Biochemist: How does an antibody grip a surface where charged side chains lie beside greasy ones? That is the problem on this largely helical site of a nucleotide pyrophosphohydrolase from an Acidobacteriota bacterium.

The target sequence is: MSLLPLTPPQSSDSNTNWRDLYRAALLELDPSKLAQRVAEAESAVTAKANELFRNGDGNSEESEDLSDALYALQALRSVLKHASTTVDKPNDMEVA

The starting Fv is: VH: EVQLVESGGGLVQPGGSLRLSCATSGFTFSDYPMSWVRQPPGKALEWLGFIETESMGSTTEYSASVKGRFSISRDNSQSILYLQMNTLRAEDSATYYCARGPSLESRFPYWGQGTSVTVSS VL: DIVMTQSPSSLAVSAGEKVTMSCKSSQSVIHQFLKLNILAWYQQKPGQSPKLLIYWNTNRGSGVPDRFTGSGSGTDFTLTINGVQAEDLAVYYCKQSLSLVTFGGGTKLELK

Here is the predicted structure of the unmutated complex.
Amino acid sequence: MSLLPLTPPQSSDSNTNWRDLYRAALLELDPSKLAQRVAEAESAVTAKANELFRNGDGNSEESEDLSDALYALQALRSVLKHASTTVDKPNDMEVA
Amino acid sequence: EVQLVESGGGLVQPGGSLRLSCATSGFTFSDYPMSWVRQPPGKALEWLGFIETESMGSTTEYSASVKGRFSISRDNSQSILYLQMNTLRAEDSATYYCARGPSLESRFPYWGQGTSVTVSS
Amino acid sequence: DIVMTQSPSSLAVSAGEKVTMSCKSSQSVIHQFLKLNILAWYQQKPGQSPKLLIYWNTNRGSGVPDRFTGSGSGTDFTLTINGVQAEDLAVYYCKQSLSLVTFGGGTKLELK
Repeated sequence: MSLLPLTPPQSSDSNTNWRDLYRAALLELDPSKLAQRVAEAESAVTAKANELFRNGDGNSEESEDLSDALYALQALRSVLKHASTTVDKPNDMEVA
Repeated sequence: EVQLVESGGGLVQPGGSLRLSCATSGFTFSDYPMSWVRQPPGKALEWLGFIETESMGSTTEYSASVKGRFSISRDNSQSILYLQMNTLRAEDSATYYCARGPSLESRFPYWGQGTSVTVSS
Repeated sequence: DIVMTQSPSSLAVSAGEKVTMSCKSSQSVIHQFLKLNILAWYQQKPGQSPKLLIYWNTNRGSGVPDRFTGSGSGTDFTLTINGVQAEDLAVYYCKQSLSLVTFGGGTKLELK
């Protein structure tokens, strides 16, 4: 007996807008979702920055905003790196 | 050139309603959340609320001072931001600004010139 | 809401002097993951709309002279104008936008 729905989930072609993805990462309060938010935002920001550079728009307002966004996303990634670090060693020999 | 131009201000009686418009140009309006900020004569700036982009669901947030009385909407096809003000009180008398943001860096880099609202009998 | 308190409410200085003004928040404005202070400073000259000076506490907005600097962290913030000029006559507002948006009461700068 099939349990698959007859009506597919409603798709939303919501956005490739890097600003929305960046905002979603900044507003995320759940650390378990933050990694995906940051990855999506970094991909979109990097893609847009490369597009602007190729088109000679490297000094536009958007280029400056993307630079700030990359800085913020790197800071968020640093938090994720620390949060995901496991303590797999005994706490006896960390001096050297 | 980024431009924001408010209109629709004027004199209104207490308990009345007024709708302000903010016509925008020089940027892709649909990409940005938008805010309303007011300033009573001789007093400090007061943020009233914002509206998100359509792709973020056009959700709104309001300051406690206006929540339930004011509503923010946007028309992305015309690049116009609106503020519907209901149940107006004397303390709502102010210059009303639209501002682009809060931006991604939590800033308002562009503001309109303001439109004056006076609530008086 | 995060309450923003500015002091002094006004001050007067001579051109060329160094000016500092204070902004204090009722709770920290540091984003818990980003670790940046979600704080901005605005200048409003008489009869004009506000102009962004500083965002993230230390970043100057476009076209803002380097005599304007932001400092502090957490709940205590300072705007410094190093060498005040005549065109700096204005009211200065701090603003947090970590939780909704709140402005301080403003500091009016006058020249003697």

Structural biologist: It has to pair the charges while covering the nonpolar patches. Every structure and binding effect here is a computed prediction, not an experimental finding. Binder residues carry HC or LC for heavy or light chain, unprefixed residues are the target's, and numbering is sequential along each chain.

Biochemist: Compare LC F33R with the starting design: which is predicted to bind more tightly?

Structural biologist: The candidate, which becomes the working design. LC Phe33 lies against Leu29, Pro31, Leu34 and Val79. Arginine rests on Leu76 and Val79 and hydrogen-bonds to the backbone of Leu26 and Glu28, so a long stem with a polar tip seems to suit this spot. The pose shifts, costing LC His31 its bond to Leu26 and HC Leu104 its contact with Trp18.

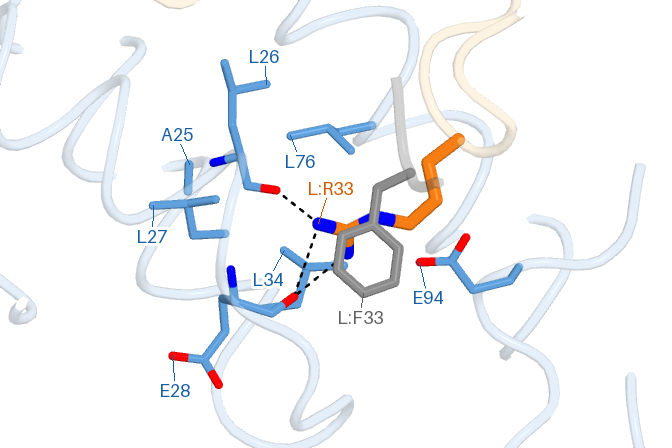
LC F33R, with the old side chain gray, the new one orange and target residues, including Leu26, Glu28 and Leu76, blue. Dashes in these pictures mark polar contacts in a single prediction; a bond that most other predictions lack is treated as absent in the text.

Biochemist: Would swapping the working design for HC M56K/LC R33L improve our hit?

Structural biologist: No, a large predicted setback. HC Met56 normally covers Pro9, Asp20 and Arg23. Lysine might repel Arg23, and leucine cannot make LC Arg33's hydrogen bonds, but no reliable pose emerges and the two effects cannot be separated.

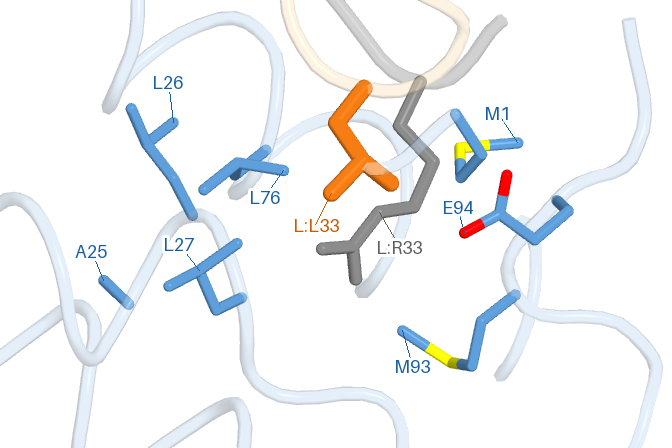
LC R33L laid onto the earlier pose, near target Leu26 and Leu76.

Biochemist: If we introduce HC S55T/S106A, should we expect improvement?

Structural biologist: No, expect no meaningful change. HC Ser55 only grazes Asp20, while threonine, in a shifted pose, lies against it and forms a hydrogen bond, without evident benefit. HC position 106 makes no lasting contact either way.

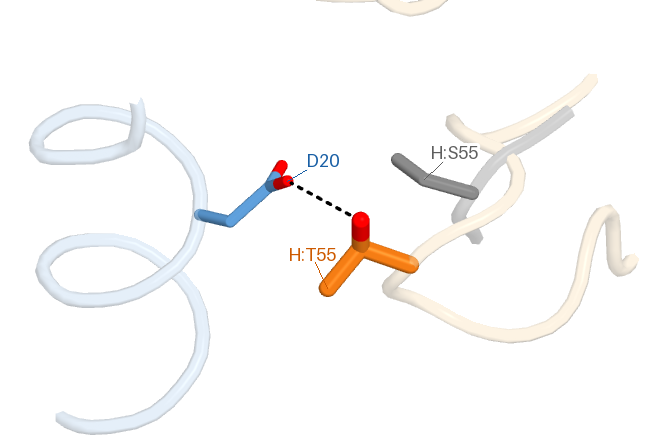
HC S55T beside target Asp20.

Biochemist: Does HC S55F/HC R100K/LC L98G leave binding intact?

Structural biologist: No, predicted binding suffers badly, with no trustworthy pose. In the working design HC Arg100 forms a salt bridge with Glu61, while HC Ser55 and LC Leu98 merely brush Asp20 and Ser2. Shorter reach, added bulk or a looser loop could each be responsible.

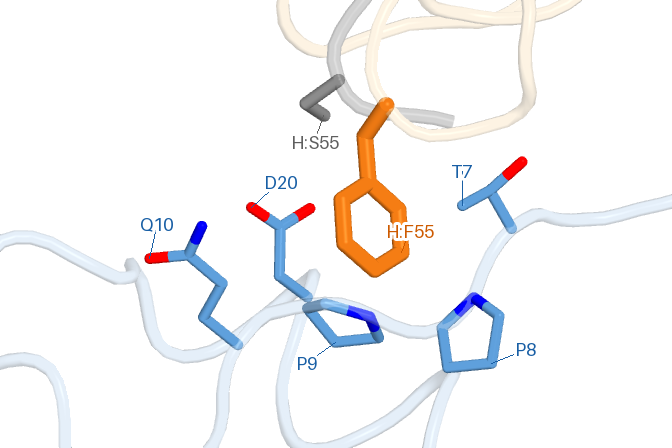
HC S55F laid onto the earlier pose, near target Pro9 and Asp20.

Biochemist: Which should bind more tightly, HC S55R or the working design?

Structural biologist: Neither; they look equivalent in the prediction. The pose moves, and a glancing contact gives way to salt bridges with Asp13 and Asp20. Perhaps these only repay the cost of desolvating and ordering the arginine.

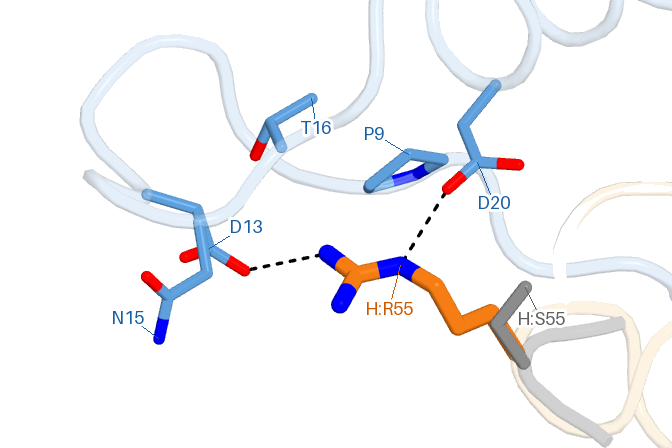
HC S55R with target Asp13 and Asp20.

Biochemist: Would switching to HC P33E/HC M56A/LC R33F be an improvement?

Structural biologist: No, a severe predicted setback, without a dependable pose. HC Pro33 only skims Arg23 but may shape its loop. The other edits remove methionine's bulk and arginine's hydrogen-bonding tip, so several losses may add up.

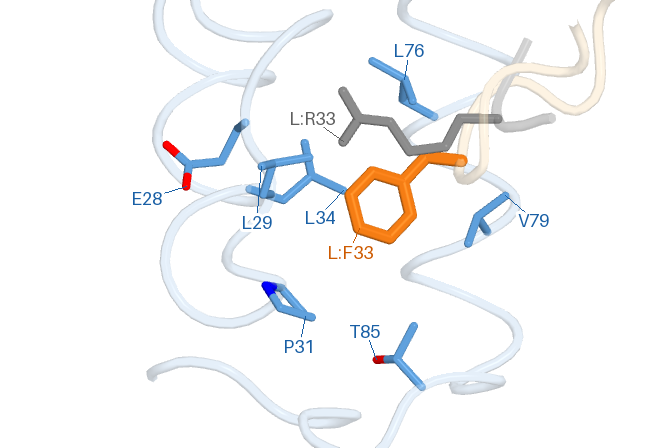
LC R33F among target Leu29, Pro31, Leu34 and Val79.

Biochemist: Should we expect HC F50Y to improve the binder?

Structural biologist: No, expect much the same binding. Neither ring holds a steady contact with the target. The pose adjusts and HC Asp31 gains a hydrogen bond to Asn17, to little effect.

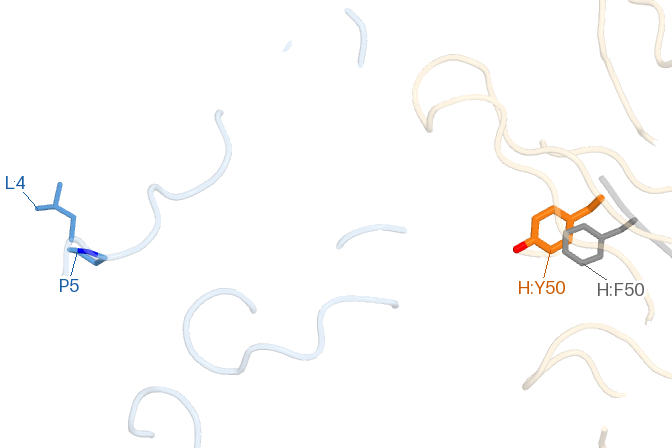
HC F50Y with target Leu4 and Pro5.

Biochemist: Does binding survive LC R33H intact?

Structural biologist: No, it is predicted to weaken. Histidine makes only faint contact with Glu28, Ala75, Leu76 and Val79, and the backbone hydrogen bonds disappear. Polarity apparently isn't enough without arginine's reach.

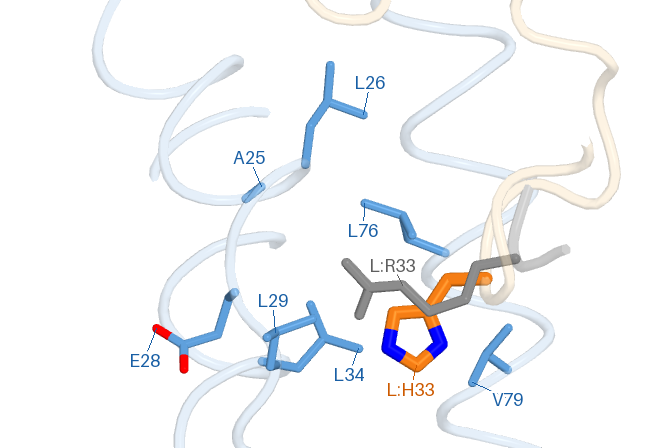
LC R33H near target Leu26, Glu28, Leu76 and Val79.

Biochemist: Compare HC F50Y/L104S with the working design: which is tighter?

Structural biologist: Neither; their predicted binding is alike. In a shifted pose, HC Tyr50 now hydrogen-bonds to Arg23, while HC position 104 trades contact with Arg23 for Tyr22. Leucine seems dispensable there, at least in this pairing.

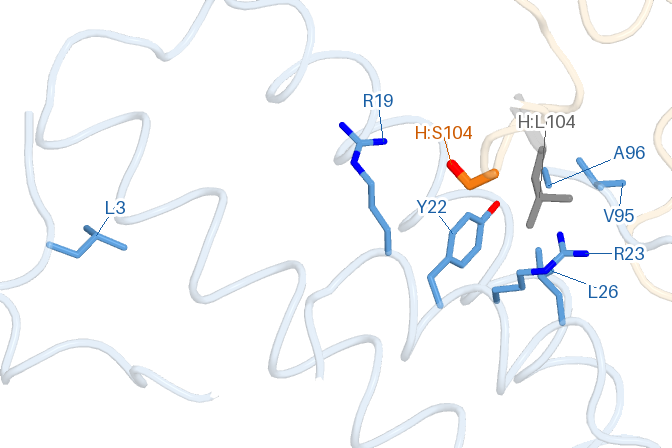
HC L104S near target Tyr22 and Arg23.

Biochemist: Would adopting HC M56A alone improve our hit?

Structural biologist: No, a predicted setback. Methionine spans Pro9, Asp20 and Arg23, whereas alanine scarcely reaches Arg23. LC Arg33 also loses its bond to Leu26, suggesting that this packing helps seat the other chain too.

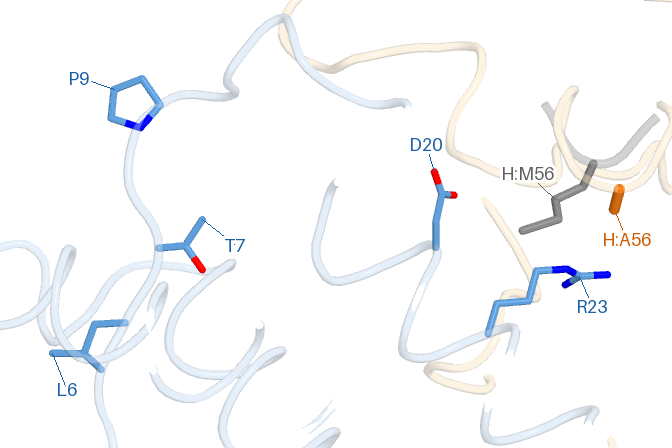
HC M56A with target Pro9, Asp20 and Arg23.

Biochemist: If we introduce HC M56S, should the binder improve?

Structural biologist: No, expect a steep decline. Serine likewise keeps just a trace of contact with Arg23, and the pose shifts, bringing LC Arg33 against target Leu34. Being polar as well as short probably makes it a poor substitute for methionine.

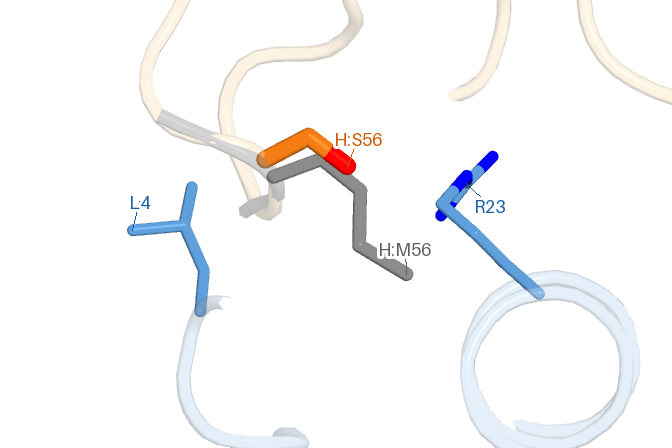
HC M56S near target Leu4 and Arg23, with the old binder laid onto the new pose.

Biochemist: Does LC R33A/Y55H preserve binding?

Structural biologist: No, it greatly impairs predicted binding, and the pose is unresolved. Alanine lacks arginine's hydrogen-bonding tip, and histidine may not replace the framework residue LC Tyr55, which lies against Asp68 and hydrogen-bonds to it. Either edit or both could matter.

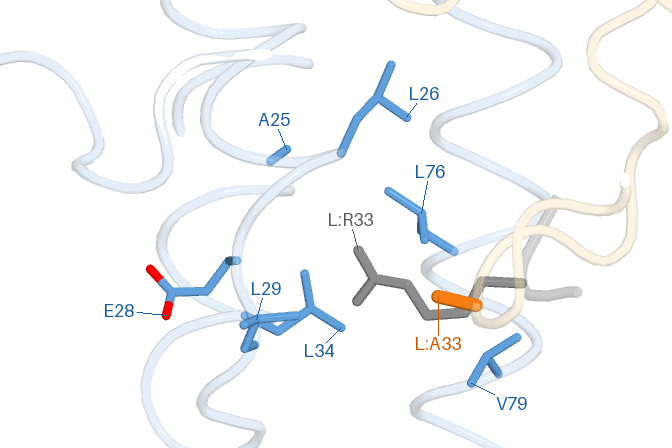
LC R33A near target Leu26, Glu28 and Val79.

Biochemist: Between LC L34P and the working design, which should bind better?

Structural biologist: The working design, by a wide predicted margin. LC Leu34 nestles against Leu26, Ala72 and Leu76. Proline yields no credible pose, plausibly because it sacrifices that hydrophobic fit and constrains the loop beside LC Arg33.

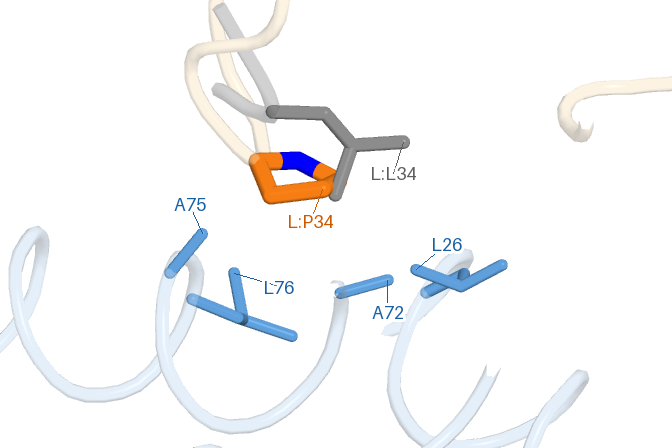
LC L34P with target Leu26, Ala72 and Leu76.

Biochemist: Would moving to LC I38P improve matters?

Structural biologist: No, a major predicted setback, with no settled pose. LC Ile38 has no persistent target contact, so contacts don't explain it. Proline may disturb the backbone supporting CDR-L1.

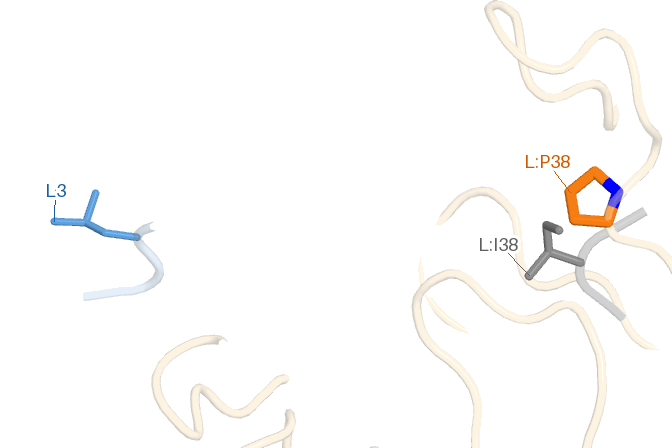
LC I38P with target Leu3.

Biochemist: Should we expect a gain from LC L34Y?

Structural biologist: No, expect a sharp decline. Tyrosine keeps Leu26 and Leu76 but loses Ala72. The pose shifts, and although LC Trp56 picks up Tyr71, LC Arg33 loses its Leu26 bond and Leu76 contact. The ring is probably too bulky for a patch that fits leucine.

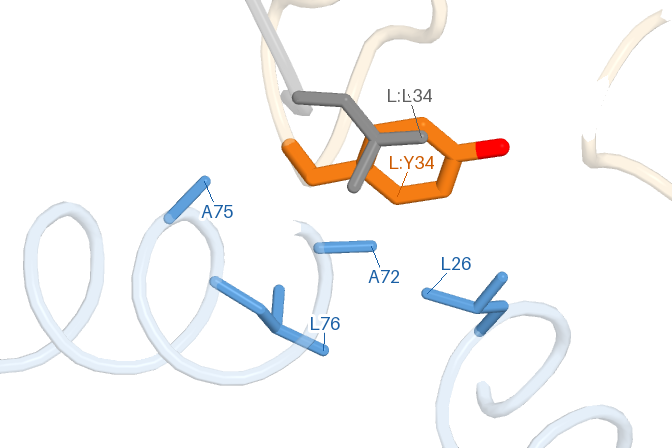
LC L34Y with target Leu26, Ala72 and Leu76.

Biochemist: Does HC S55P/LC N59R leave binding intact?

Structural biologist: Yes, and predicted binding improves, so both edits join the working design. LC Asn59 hardly reaches Asp68, whereas arginine forms a salt bridge with it. HC position 55 still just grazes Asp20, and HC Leu104 loses Arg23. The bridge is a plausible cause, though neither edit is tested alone.

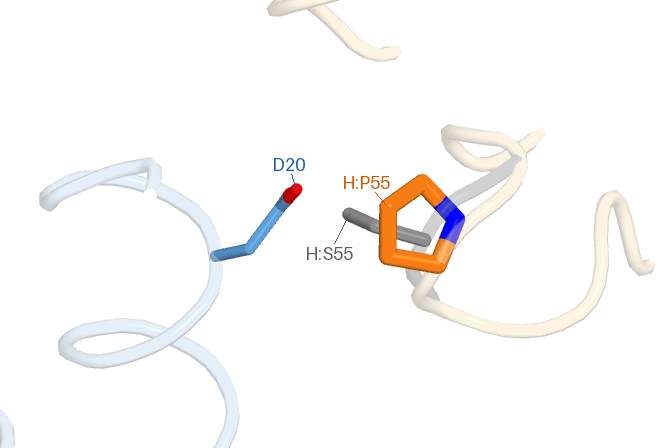
HC S55P near target Asp20, with the old binder laid onto the new pose.

Biochemist: Compare HC Y32F/L104N/P109S with that new working design: which is tighter?

Structural biologist: The candidate is predicted to be, and its edits all carry forward. HC Phe32 stays against Arg19 without tyrosine's hydrogen bond. HC Asn104 meets Tyr22, where leucine no longer holds any steady contact, and HC Ser109 gives up proline's slight touch on Glu61. HC Met56 also gains packing against Arg23. No single edit can take the credit.

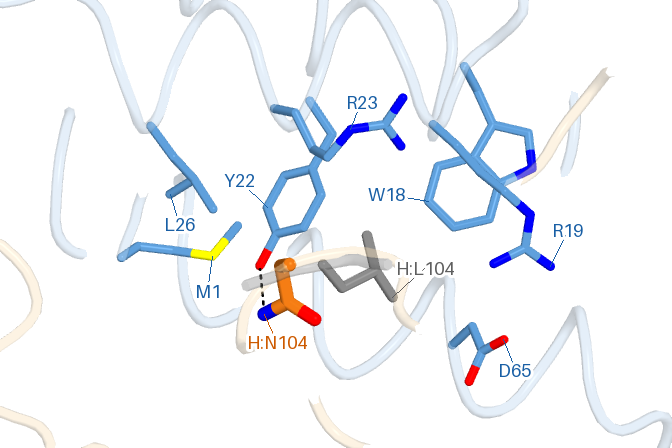
HC L104N near target Arg19, Tyr22 and Arg23.

Biochemist: Would swapping in HC Y110P improve our hit?

Structural biologist: No, the prediction is a lateral change, so it isn't kept. HC Tyr110 rests on Glu61 and hydrogen-bonds to it; proline loses both interactions as the pose shifts. The contacts don't explain why that costs so little.

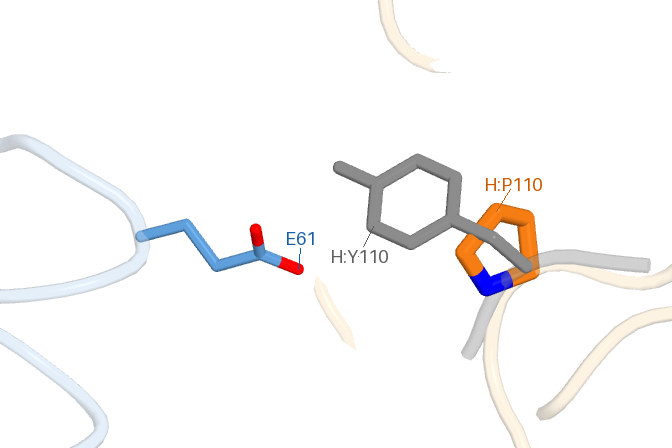
HC Y110P with target Glu61.

Biochemist: Which design comes out best overall?

Structural biologist: The one carrying HC Y32F/S55P/L104N/P109S and LC F33R/N59R. It is predicted to bind far better than the start, with a confidently modelled interface.

Its sequence is: VH: EVQLVESGGGLVQPGGSLRLSCATSGFTFSDFPMSWVRQPPGKALEWLGFIETEPMGSTTEYSASVKGRFSISRDNSQSILYLQMNTLRAEDSATYYCARGPSNESRFSYWGQGTSVTVSS VL: DIVMTQSPSSLAVSAGEKVTMSCKSSQSVIHQRLKLNILAWYQQKPGQSPKLLIYWNTRRGSGVPDRFTGSGSGTDFTLTINGVQAEDLAVYYCKQSLSLVTFGGGTKLELK

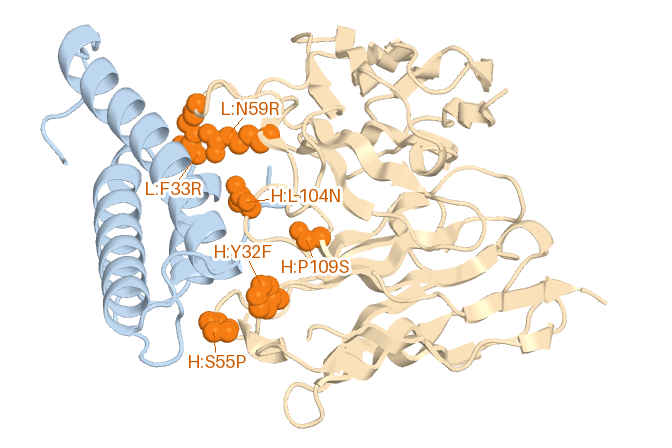
The final complex, with the target pale blue, the binder pale orange and side chains that differ from the start as orange spheres.

Biochemist: So what does this target want from a binder?

Structural biologist: The predictions most clearly favor arginine at LC 33 to reach the Leu26 and Glu28 backbone, leucine at LC 34 to fit Leu26, Ala72 and Leu76, and a long nonpolar methionine at HC 56 across Pro9, Asp20 and Arg23.

Around these, the favored design pairs charges: HC Glu52 with Arg23, HC Arg100 with Glu61, and HC Arg107 and LC Arg59 with Asp68, which LC Tyr55 also holds. It sets HC Phe32 against Arg19 and HC Asn104 against Tyr22, though none of these surrounding contributions is isolated.

The predictions argue against shortening LC Arg33 or HC Met56, putting tyrosine at LC 34, or putting proline at LC 34 or LC 38. Extra polar contacts from HC 55 bring no expected gain, so a new hydrogen bond or salt bridge is not in itself an improvement.